The target is a LuxR-family transcriptional regulator from Pseudomonas: MKANTQQIEDSQADTPIRLTPREQQVLLWCAYGKSSWEIGQILQCQESTVNFHVGNILRKFDVSTRVAAVIKAIRYGMLAEQ

The starting binder is an antibody Fv: VH: QVQLVQSGAEVKKPGSSVKVSCKASGGTLRFLLISWVRQAPGQGLEWMGWIFPLLDKTNYAQKFQGRVIITADESSNTAYMELNSLKSEDTAVYYCAKGEPSVYDNDGEIEDFALDIWGQGTMVTVSS VL: DIVLTQTPLSLPVSLGDQASISCRSSQSVVGSDGNTYFHWYLQKPGQSPKLLIYKVSNRASGVPDRFSGSGSGTDFTLKISRVEAEDLGVYFCSQILPGGRITFGAGTKLELK

Co-folded model of the target and the binder:
């Protein structure tokens, strides 16, 4: 049985958007302007896998572009920052 | 919590330039919309412009177009406002303030933000 | 550009009074999403401005419930139900034009009689 994914961004009570940990990583690198290829190199996965996660992120934010998703995430306090 | 700390007071001669810094802590400058607002002694607030490093965008108030340059250095997490060709009426307190971007359309237009965190202000005095 | 007209420019009060400050915009400040992008700031003597009310009626963190904002279209009002000494200062209304250009009202100075 797989372990449950822990929700990190639970402080946004009026936002229904929940990202998996991998989606959170992908979104953060999108926010830094990395291409899907670059993200794949960083996360040690295929570009097509990154594109799959981007597609899920866009659907969950109900937007059509990566930039729109990043801006919503900033507004909701959902980007993990270093 | 984001905090904005500005550089110290400056005394300048007419015709010179000033560059005021605004260092962010508790947040990443790339994700912040930084506005610059000034206030002459006894006067109201006057918006000068903003920078949003995420989108590589600036916007300047028409009054300051051609005299103001707003920049961001992500490596030092610091925004800057440079005002050129100083005159005595440029004597003011200069504030940086953080906005929250909310809406972005296909053209990249920013439709809303409130200035929720302000720096302490930097007094710039222009005198002969 | 949108012009914000505040009235009054000076509002002398006694502590405990109700205070009301008006701001009228030269055109609608309703965004494409139906939200009204209209804000109030308070600048206490010797301090930076601070966000008081955002999007017409939402109190910023730490703002007491004696402050209330209201309005629609072009007419907006800030009310203080019982003025306290810490409320003295200059109140500015503000809005964002399409394209992200900010304008401020001239300010209303709330001061003791």
């Amino acid at each position: 049985m797989k372990a449950n994914t822990q929700q990190i961004e639970d402080s946004q009570a009026d936002t229904p958007i929940r990202l998996t940990p991998r989606e959170q990583q992908v979104l953060l690198w999108c926010a830094y302007g990395k291409s899907s290829w670059e993200i794949g190199q960083i996360l040690q996965c295929q570009e097509s896998t990154v594109n799959f996660h981007v597609g899920n992120i866009l659907r969950k934010f109900d937007v059509s572009t990566r930039v729109a998703a990043v801006i919503k995430a900033i507004r909701y306090g959902m980007l993990a920052e270093q | 919590q984001v905090q904005l700390v500005q550089s110290g007071a400056e005394v300048k001669k007419p015709g010179s330039s000033v560059k005021v810094s605004c260092k962010a802590s508790g947040g990443t400058l790339r994700f912040l919309l930084i506005s610059w607002v000034r206030q002459a002694p006894g006067q109201g607030l006057e918006w000068m412009g903003w920078i949003f490093p995420l989108l590589d965008k600036t916007n300047y108030a028409q009054k300051f177009q051609g005299r103001v340059i707003i920049t961001a250095d992500e490596s030092s997490n610091t925004a800057y406002m440079e005002l050129n060709s100083l005159k005595s009426e440029d004597t003011a307190v200069y504030y940086c303030a953080k906005g929250e971007p909310s809406v972005y359309d296909n053209d990249g237009e920013i439709e809303d933000f409130a200035l929720d965190i302000w720096g302490q202000g930097t007094m710039v005095t222009v005198s002969s | 550009d949108i012009v914000l007209t505040q009235t009054p420019l000076s509002l002398p009060v006694s502590l405990g009074d109700q205070a009301s400050i008006s701001c009228r915009s030269s055109q609608s400040v309703v965004g494409s999403d139906g939200n009204t992008y209209f804000h109030w700031y308070l600048q206490k003597p010797g301090q930076s401005p601070k966000l008081l009310i955002y999007k017409v009626s939402n109190r910023a963190s730490g703002v007491p419930d004696r402050f209330s904002g209201s309005g629609s279209g072009t007419d907006f009002t800030l009310k203080i139900s019982r003025v306290e000494a810490e409320d003295l200062g200059v109140y500015f209304c503000s809005q964002i034009l399409p394209g992200g250009r900010i304008t401020f009202g001239a300010g209303t100075k709330l001061e003791l009689k």

HC and LC mark heavy- and light-chain residues, numbered sequentially along each chain. At the starting site, HC R30, F31 and L54 gather around target A31 and Y32, reaching target V70, I74 and L79. From CDR-H3, HC S102 and Y104 meet target V67, A68, I71 and R75. This target surface is mostly helical and largely hydrophobic.

All structures and binding effects here are computed, and only experiments could confirm them. Each variant is compared with the baseline, the best design so far.

What does HC F31V do? This CDR-H1 phenylalanine rests against target A31, Y32, I74 and L79.

Prediction: The mutation is predicted to be very harmful, and no reliable binding pose emerges. Valine has less reach, and the starting interface probably depends on the ring's broad coverage.

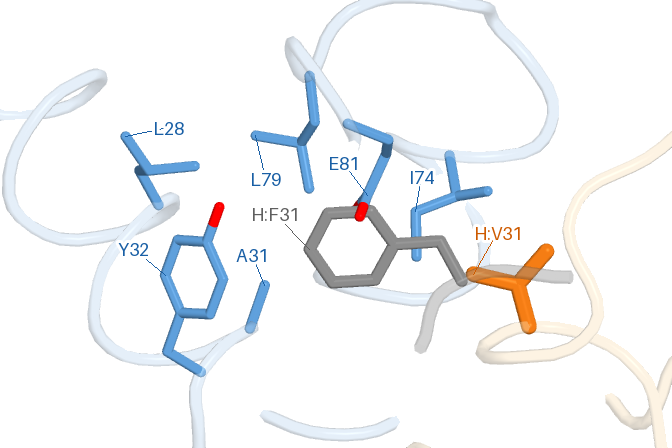
HC F31V is shown with the old side chain in gray, the new in orange and target residues, including A31, Y32, I74 and L79, in blue. The close-ups each come from a single predicted structure, whose polar contacts are dashed; a bond that most other predictions lack is treated as absent in the text.

What if HC F31A is paired with HC Y104G? HC F31 covers the patch around target I74, while HC Y104 lies on target V67, A68 and I71.

Prediction: Together they are predicted to diminish binding sharply, leaving the pose uncertain. Losing both rings probably strips away too much hydrophobic surface, though their shares cannot be separated.

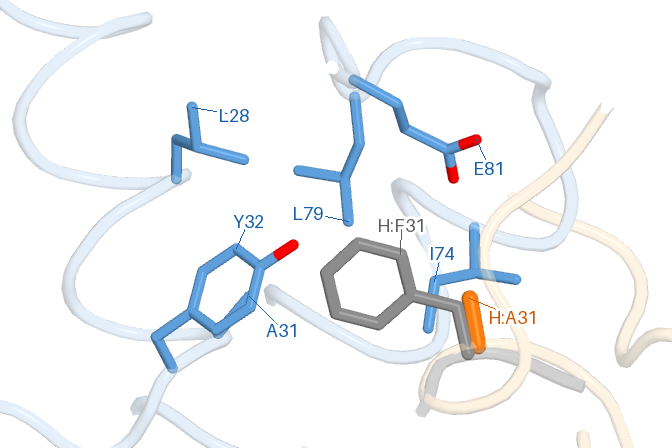
HC F31A is overlaid on the baseline pose, near target A31, Y32, I74 and L79.

How does HC Y104N fare alone? A small amide replaces the ring lying on target V67, A68 and I71.

Prediction: This change is predicted to be helpful and enters the baseline. The asparagine makes no lasting target contact, but the pose shifts and HC L54 gains target I71. Removing the bulky ring may let the other loops settle better.

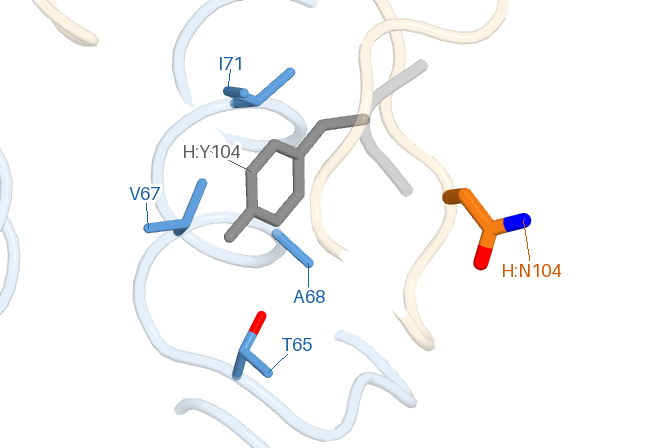
HC Y104N appears with target T65, V67, A68 and I71.

What follows from HC F52Y? It adds a hydroxyl to a CDR-H2 ring that leans on target I71.

Prediction: The mutation is predicted to diminish binding greatly, and the antibody cannot be placed with confidence. A hydroxyl may be costly to bury beside isoleucine, whose side chain offers no hydrogen bond.

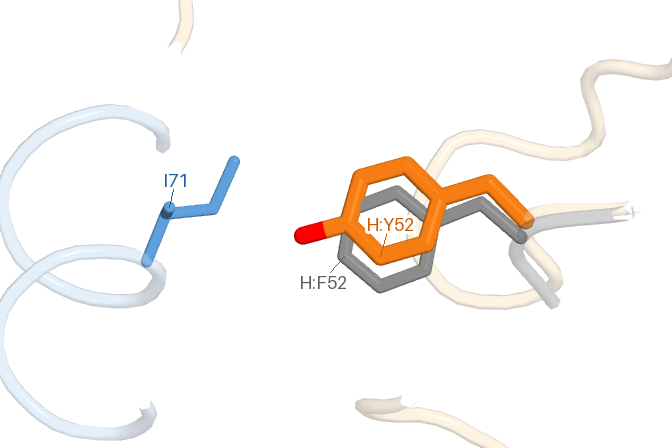
HC F52Y is overlaid on the baseline pose beside target I71.

And the same substitution in CDR-H1, HC F31Y? The existing ring contacts target A31, Y32, I74 and L79.

Prediction: Tyrosine is predicted to be very harmful here too, with no dependable pose. This mostly nonpolar patch probably has little room for an added polar tip.

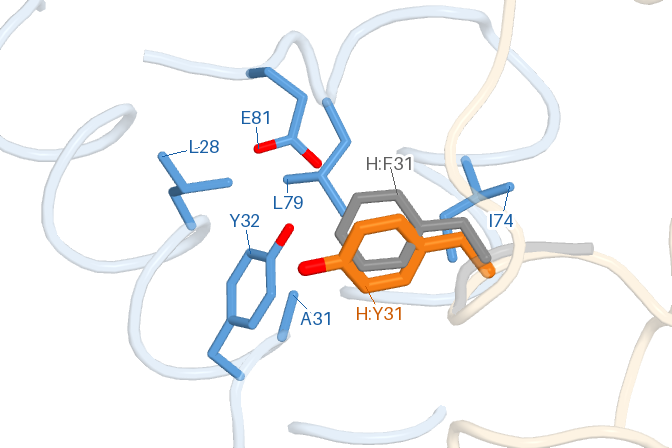
HC F31Y is overlaid on the baseline pose among target A31, Y32, I74 and L79.

What is the effect of HC R30S? This CDR-H1 arginine hydrogen-bonds to the backbone of target A31 and lies against target Y32.

Prediction: Serine is predicted to diminish binding severely, and no clear pose results. It is likely too short to reach that backbone or cover the tyrosine.

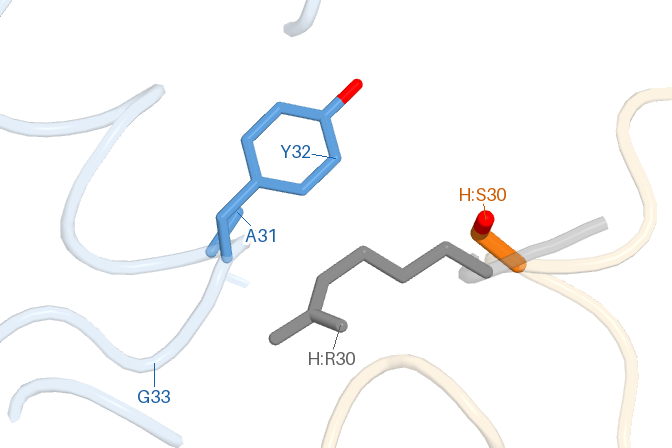
HC R30S is shown near target A31, Y32 and G33.

How do HC P101H and HC S102N act together? Both original CDR-H3 residues only graze target I71 and R75.

Prediction: The pair is predicted to be harmful. HC N102 contacts and hydrogen-bonds to target R75, which HC H101 merely brushes. In a shifted pose, HC L55 meets target I71 and HC D105 forms a salt bridge with target K72, but HC F52 and L54 leave target I71, and HC V103 leaves target A68. The lost hydrophobic packing may outweigh the gains.

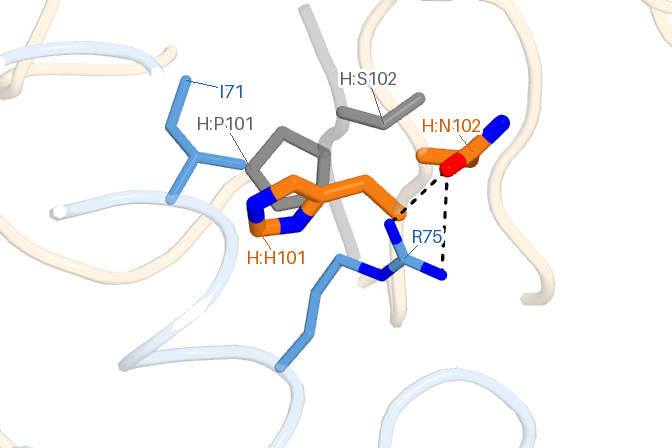
HC P101H and S102N appear with target I71 and R75.

What happens with HC R30H? A compact ring replaces the arginine that engages the target's A31 backbone and Y32.

Prediction: Histidine is predicted to be very harmful, leaving no trustworthy pose. It can donate a hydrogen bond, but probably lacks the reach or steady positive charge of arginine.

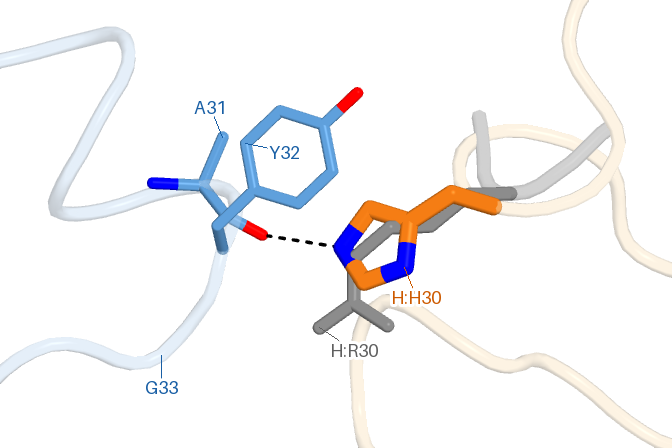
HC R30H is drawn beside target A31, Y32 and G33.

What comes of HC E100I with LC S61L? The CDR-H3 glutamate only skims target R75, and the CDR-L2 serine has no stable target contact.

Prediction: The pair is predicted to boost binding, and both are carried forward. HC I100 contacts target Q6, I8 and R75, while LC L61 rests on target Q7, with a hydrogen bond between their backbones. The pose adjusts, bringing HC P101 onto target I71. Extending the interface to the target's N-terminal segment may explain the gain, though neither mutation can claim it alone.

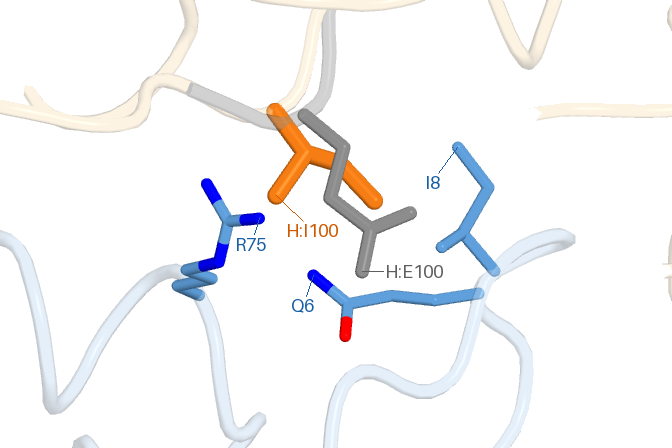
HC E100I is shown with target Q6, I8 and R75, the earlier binder overlaid on the new pose.

How does HC R30S behave on this baseline? The arginine still bonds to the backbone of target A31 and flanks target Y32.

Prediction: Again it is predicted to be very harmful, with the pose unresolved. The added contacts elsewhere apparently cannot replace this anchor.

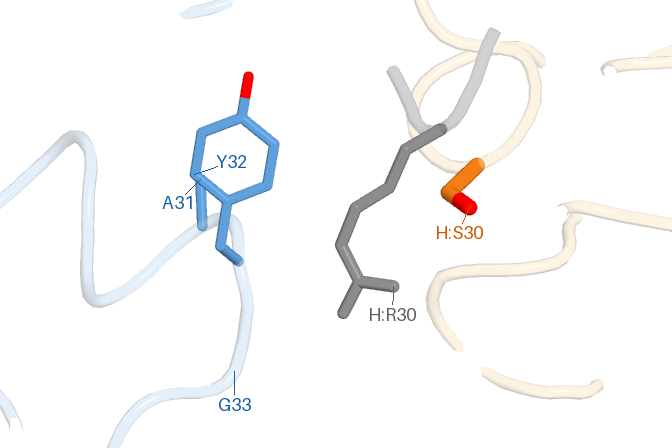
Target A31, Y32 and G33 are drawn around HC R30S.

What does HC G108L bring? This CDR-H3 glycine has no consistent contact with the target.

Prediction: Leucine is predicted to be helpful and joins the baseline. It settles on target V67 and A68, once covered by HC Y104. HC V2 also gains target T5, and HC S102 gains target R75. Burying the small hydrophobic patch under an aliphatic side chain is the likely benefit.

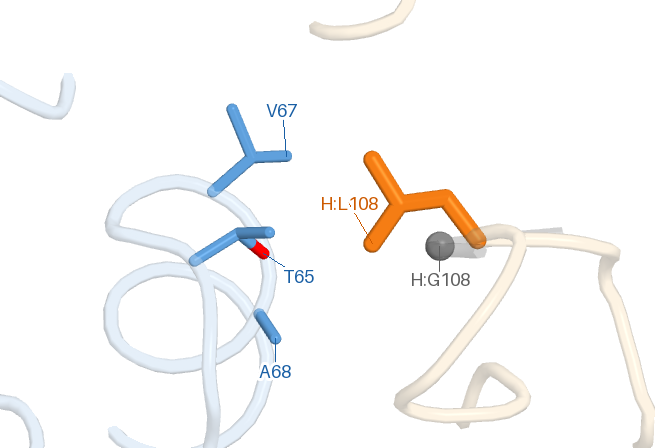
HC G108L appears beside target T65, V67 and A68.

What if HC F31V comes with LC Y54M? HC F31 now touches target A31, Y32, I74, L79 and E81. LC Y54, a framework residue, contacts target I8 and hydrogen-bonds to the backbone of target E9.

Prediction: The combination is predicted to be harmless but no improvement, so the baseline stays. Valine retains target A31, I74 and L79, while methionine finds no steady partner. As the pose moves, HC V2 loses target T5 and HC D116 loses target Q7. These losses do not explain the even outcome, but the broader interface may now depend less on the phenylalanine.

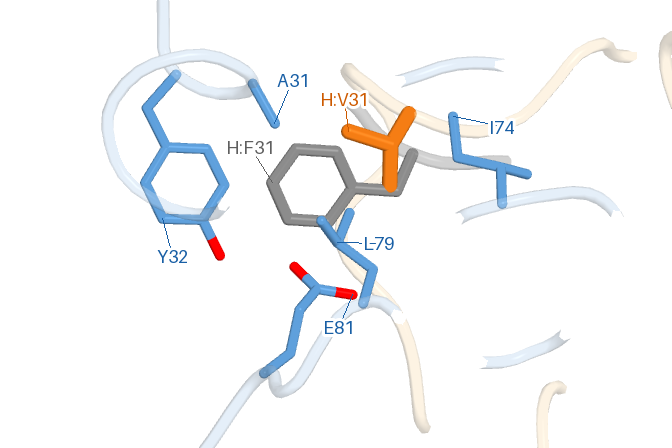
HC F31V is shown among target A31, Y32, I74, L79 and E81.

And if HC F31V comes with LC K55E instead? HC F31 covers the same patch around target I74, and LC K55, in CDR-L2, sits near the similarly charged target R75.

Prediction: This pairing is predicted to boost binding and becomes the baseline. LC E55 forms a salt bridge with target R75, valine keeps target I74 and L79, and HC T28 gains target Y32. HC V2 and S102 lose target T5 and R75, respectively, and HC D116 loses its hydrogen bond to target Q7. Turning repulsion into attraction is a plausible reason for the gain, although LC K55E is not tested alone.

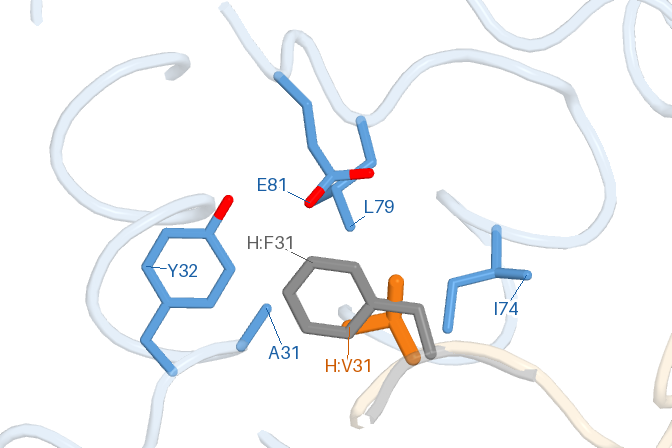
Target A31, Y32, I74, L79 and E81 surround HC F31V.

What results from HC T28I with LC N35G? The CDR-H1 threonine touches target Y32 and hydrogen-bonds to target E81 through both backbone and side chain. The CDR-L1 asparagine just brushes target R75.

Prediction: These mutations are predicted to be very harmful. The pose shifts, isoleucine keeps target Y32 without bonding to target E81, and glycine makes no lasting contact. The lost hydrogen bonds may be responsible, but so may a more flexible CDR-L1.

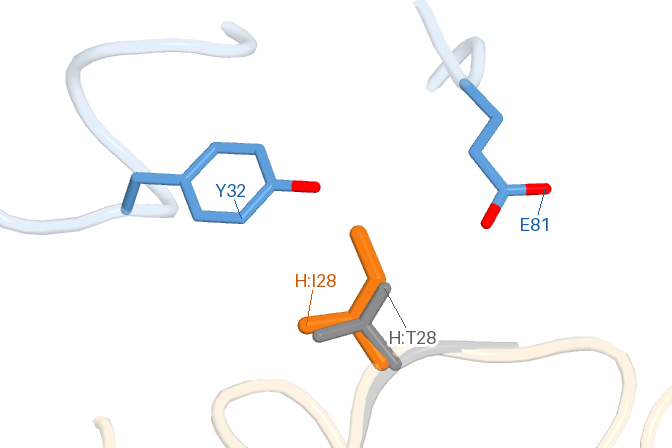
HC T28I is drawn with target Y32 and E81.

How does HC V103T compare? This CDR-H3 valine sits against target I71.

Prediction: Threonine is predicted to be harmless, with no real gain, and valine stays. The contact with target I71 persists, probably because the two side chains share a branched shape and similar size.

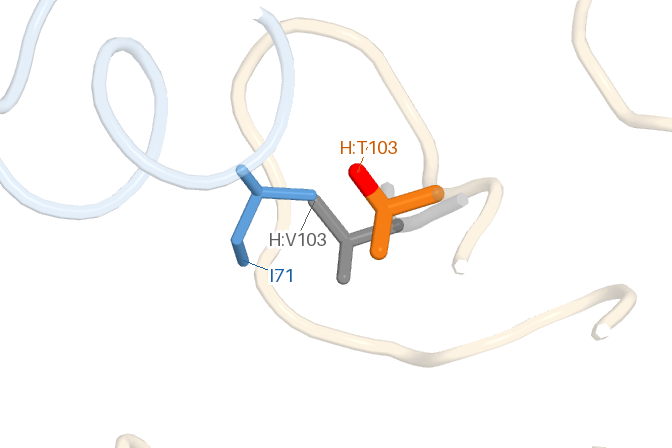
HC V103T appears next to target I71.

What does reverting to glycine with HC L108G do? The leucine covers target V67 and A68.

Prediction: The reversal is predicted to diminish binding greatly. Glycine leaves that patch, the pose shifts, and a baseline salt bridge between HC D105 and target K72 breaks, though HC T28 gains a hydrogen bond to target Y32. Leucine probably both buries the patch and holds CDR-H3 in position.

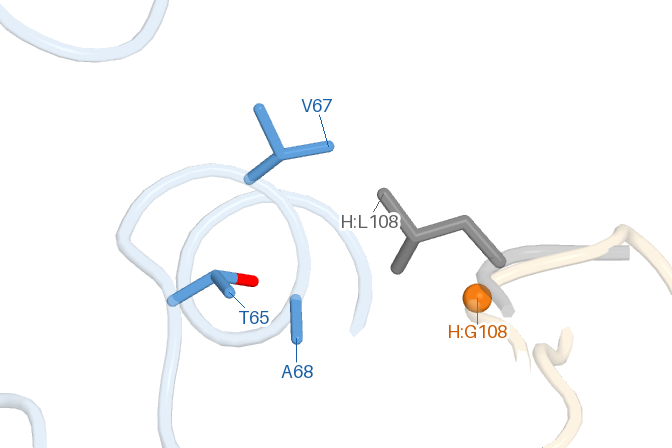
HC L108G is shown with target T65, V67 and A68.

What about restoring serine with LC L61S? In this baseline, the CDR-L2 leucine no longer has a stable target contact.

Prediction: The change is predicted to be essentially neutral, so leucine is retained. Serine also lacks a steady partner, while LC D33 gains a salt bridge with target R75. The side chain at LC position 61 seems to matter little in this pose.

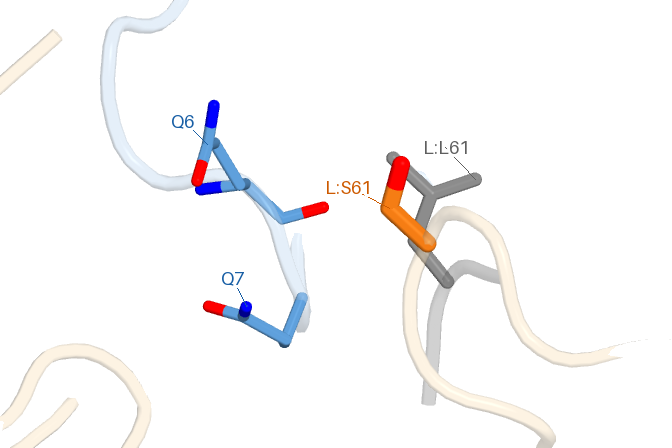
LC L61S is drawn with target Q6 and Q7.

The best design carries HC F31V, E100I, Y104N and G108L with LC K55E and S61L, and is predicted to bind far better than the start: VH: QVQLVQSGAEVKKPGSSVKVSCKASGGTLRVLLISWVRQAPGQGLEWMGWIFPLLDKTNYAQKFQGRVIITADESSNTAYMELNSLKSEDTAVYYCAKGIPSVNDNDLEIEDFALDIWGQGTMVTVSS VL: DIVLTQTPLSLPVSLGDQASISCRSSQSVVGSDGNTYFHWYLQKPGQSPKLLIYEVSNRALGVPDRFSGSGSGTDFTLKISRVEAEDLGVYFCSQILPGGRITFGAGTKLELK

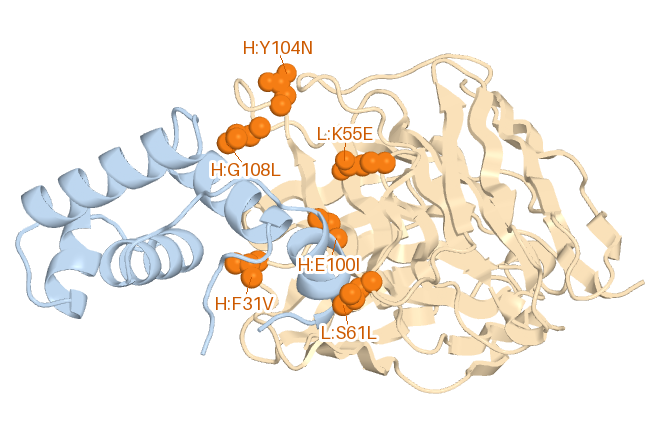
The whole final complex shows the target in pale blue and the binder in pale orange, with side chains that differ from the start as orange spheres.

Against this target, the predictions favor broad hydrophobic coverage of the helical surface. HC F52, L54, L55, P101 and V103 surround target I71, with threonine tolerated at HC 103. Leucine at HC 108 covers target V67 and A68, while HC 104 needs no ring. HC 31 suits a nonpolar side chain facing target I74 and L79: phenylalanine in the starting interface, with valine tolerated only once there is more support elsewhere.

Around that core, the predictions favor matched polar partners: arginine at HC 30 for the target's A31 backbone and Y32, probably threonine at HC 28 for target E81, and acidic residues at HC 105 and LC 55 for target K72 and R75. HC I100 and LC Y54 add packing against target R75 and I8, respectively. The changes to avoid are shortening HC R30, adding a hydroxyl to a ring at HC 31 or 52, removing HC L108 and, less certainly, placing positive charge beside target R75 or trading packing around target I71 for polar contacts.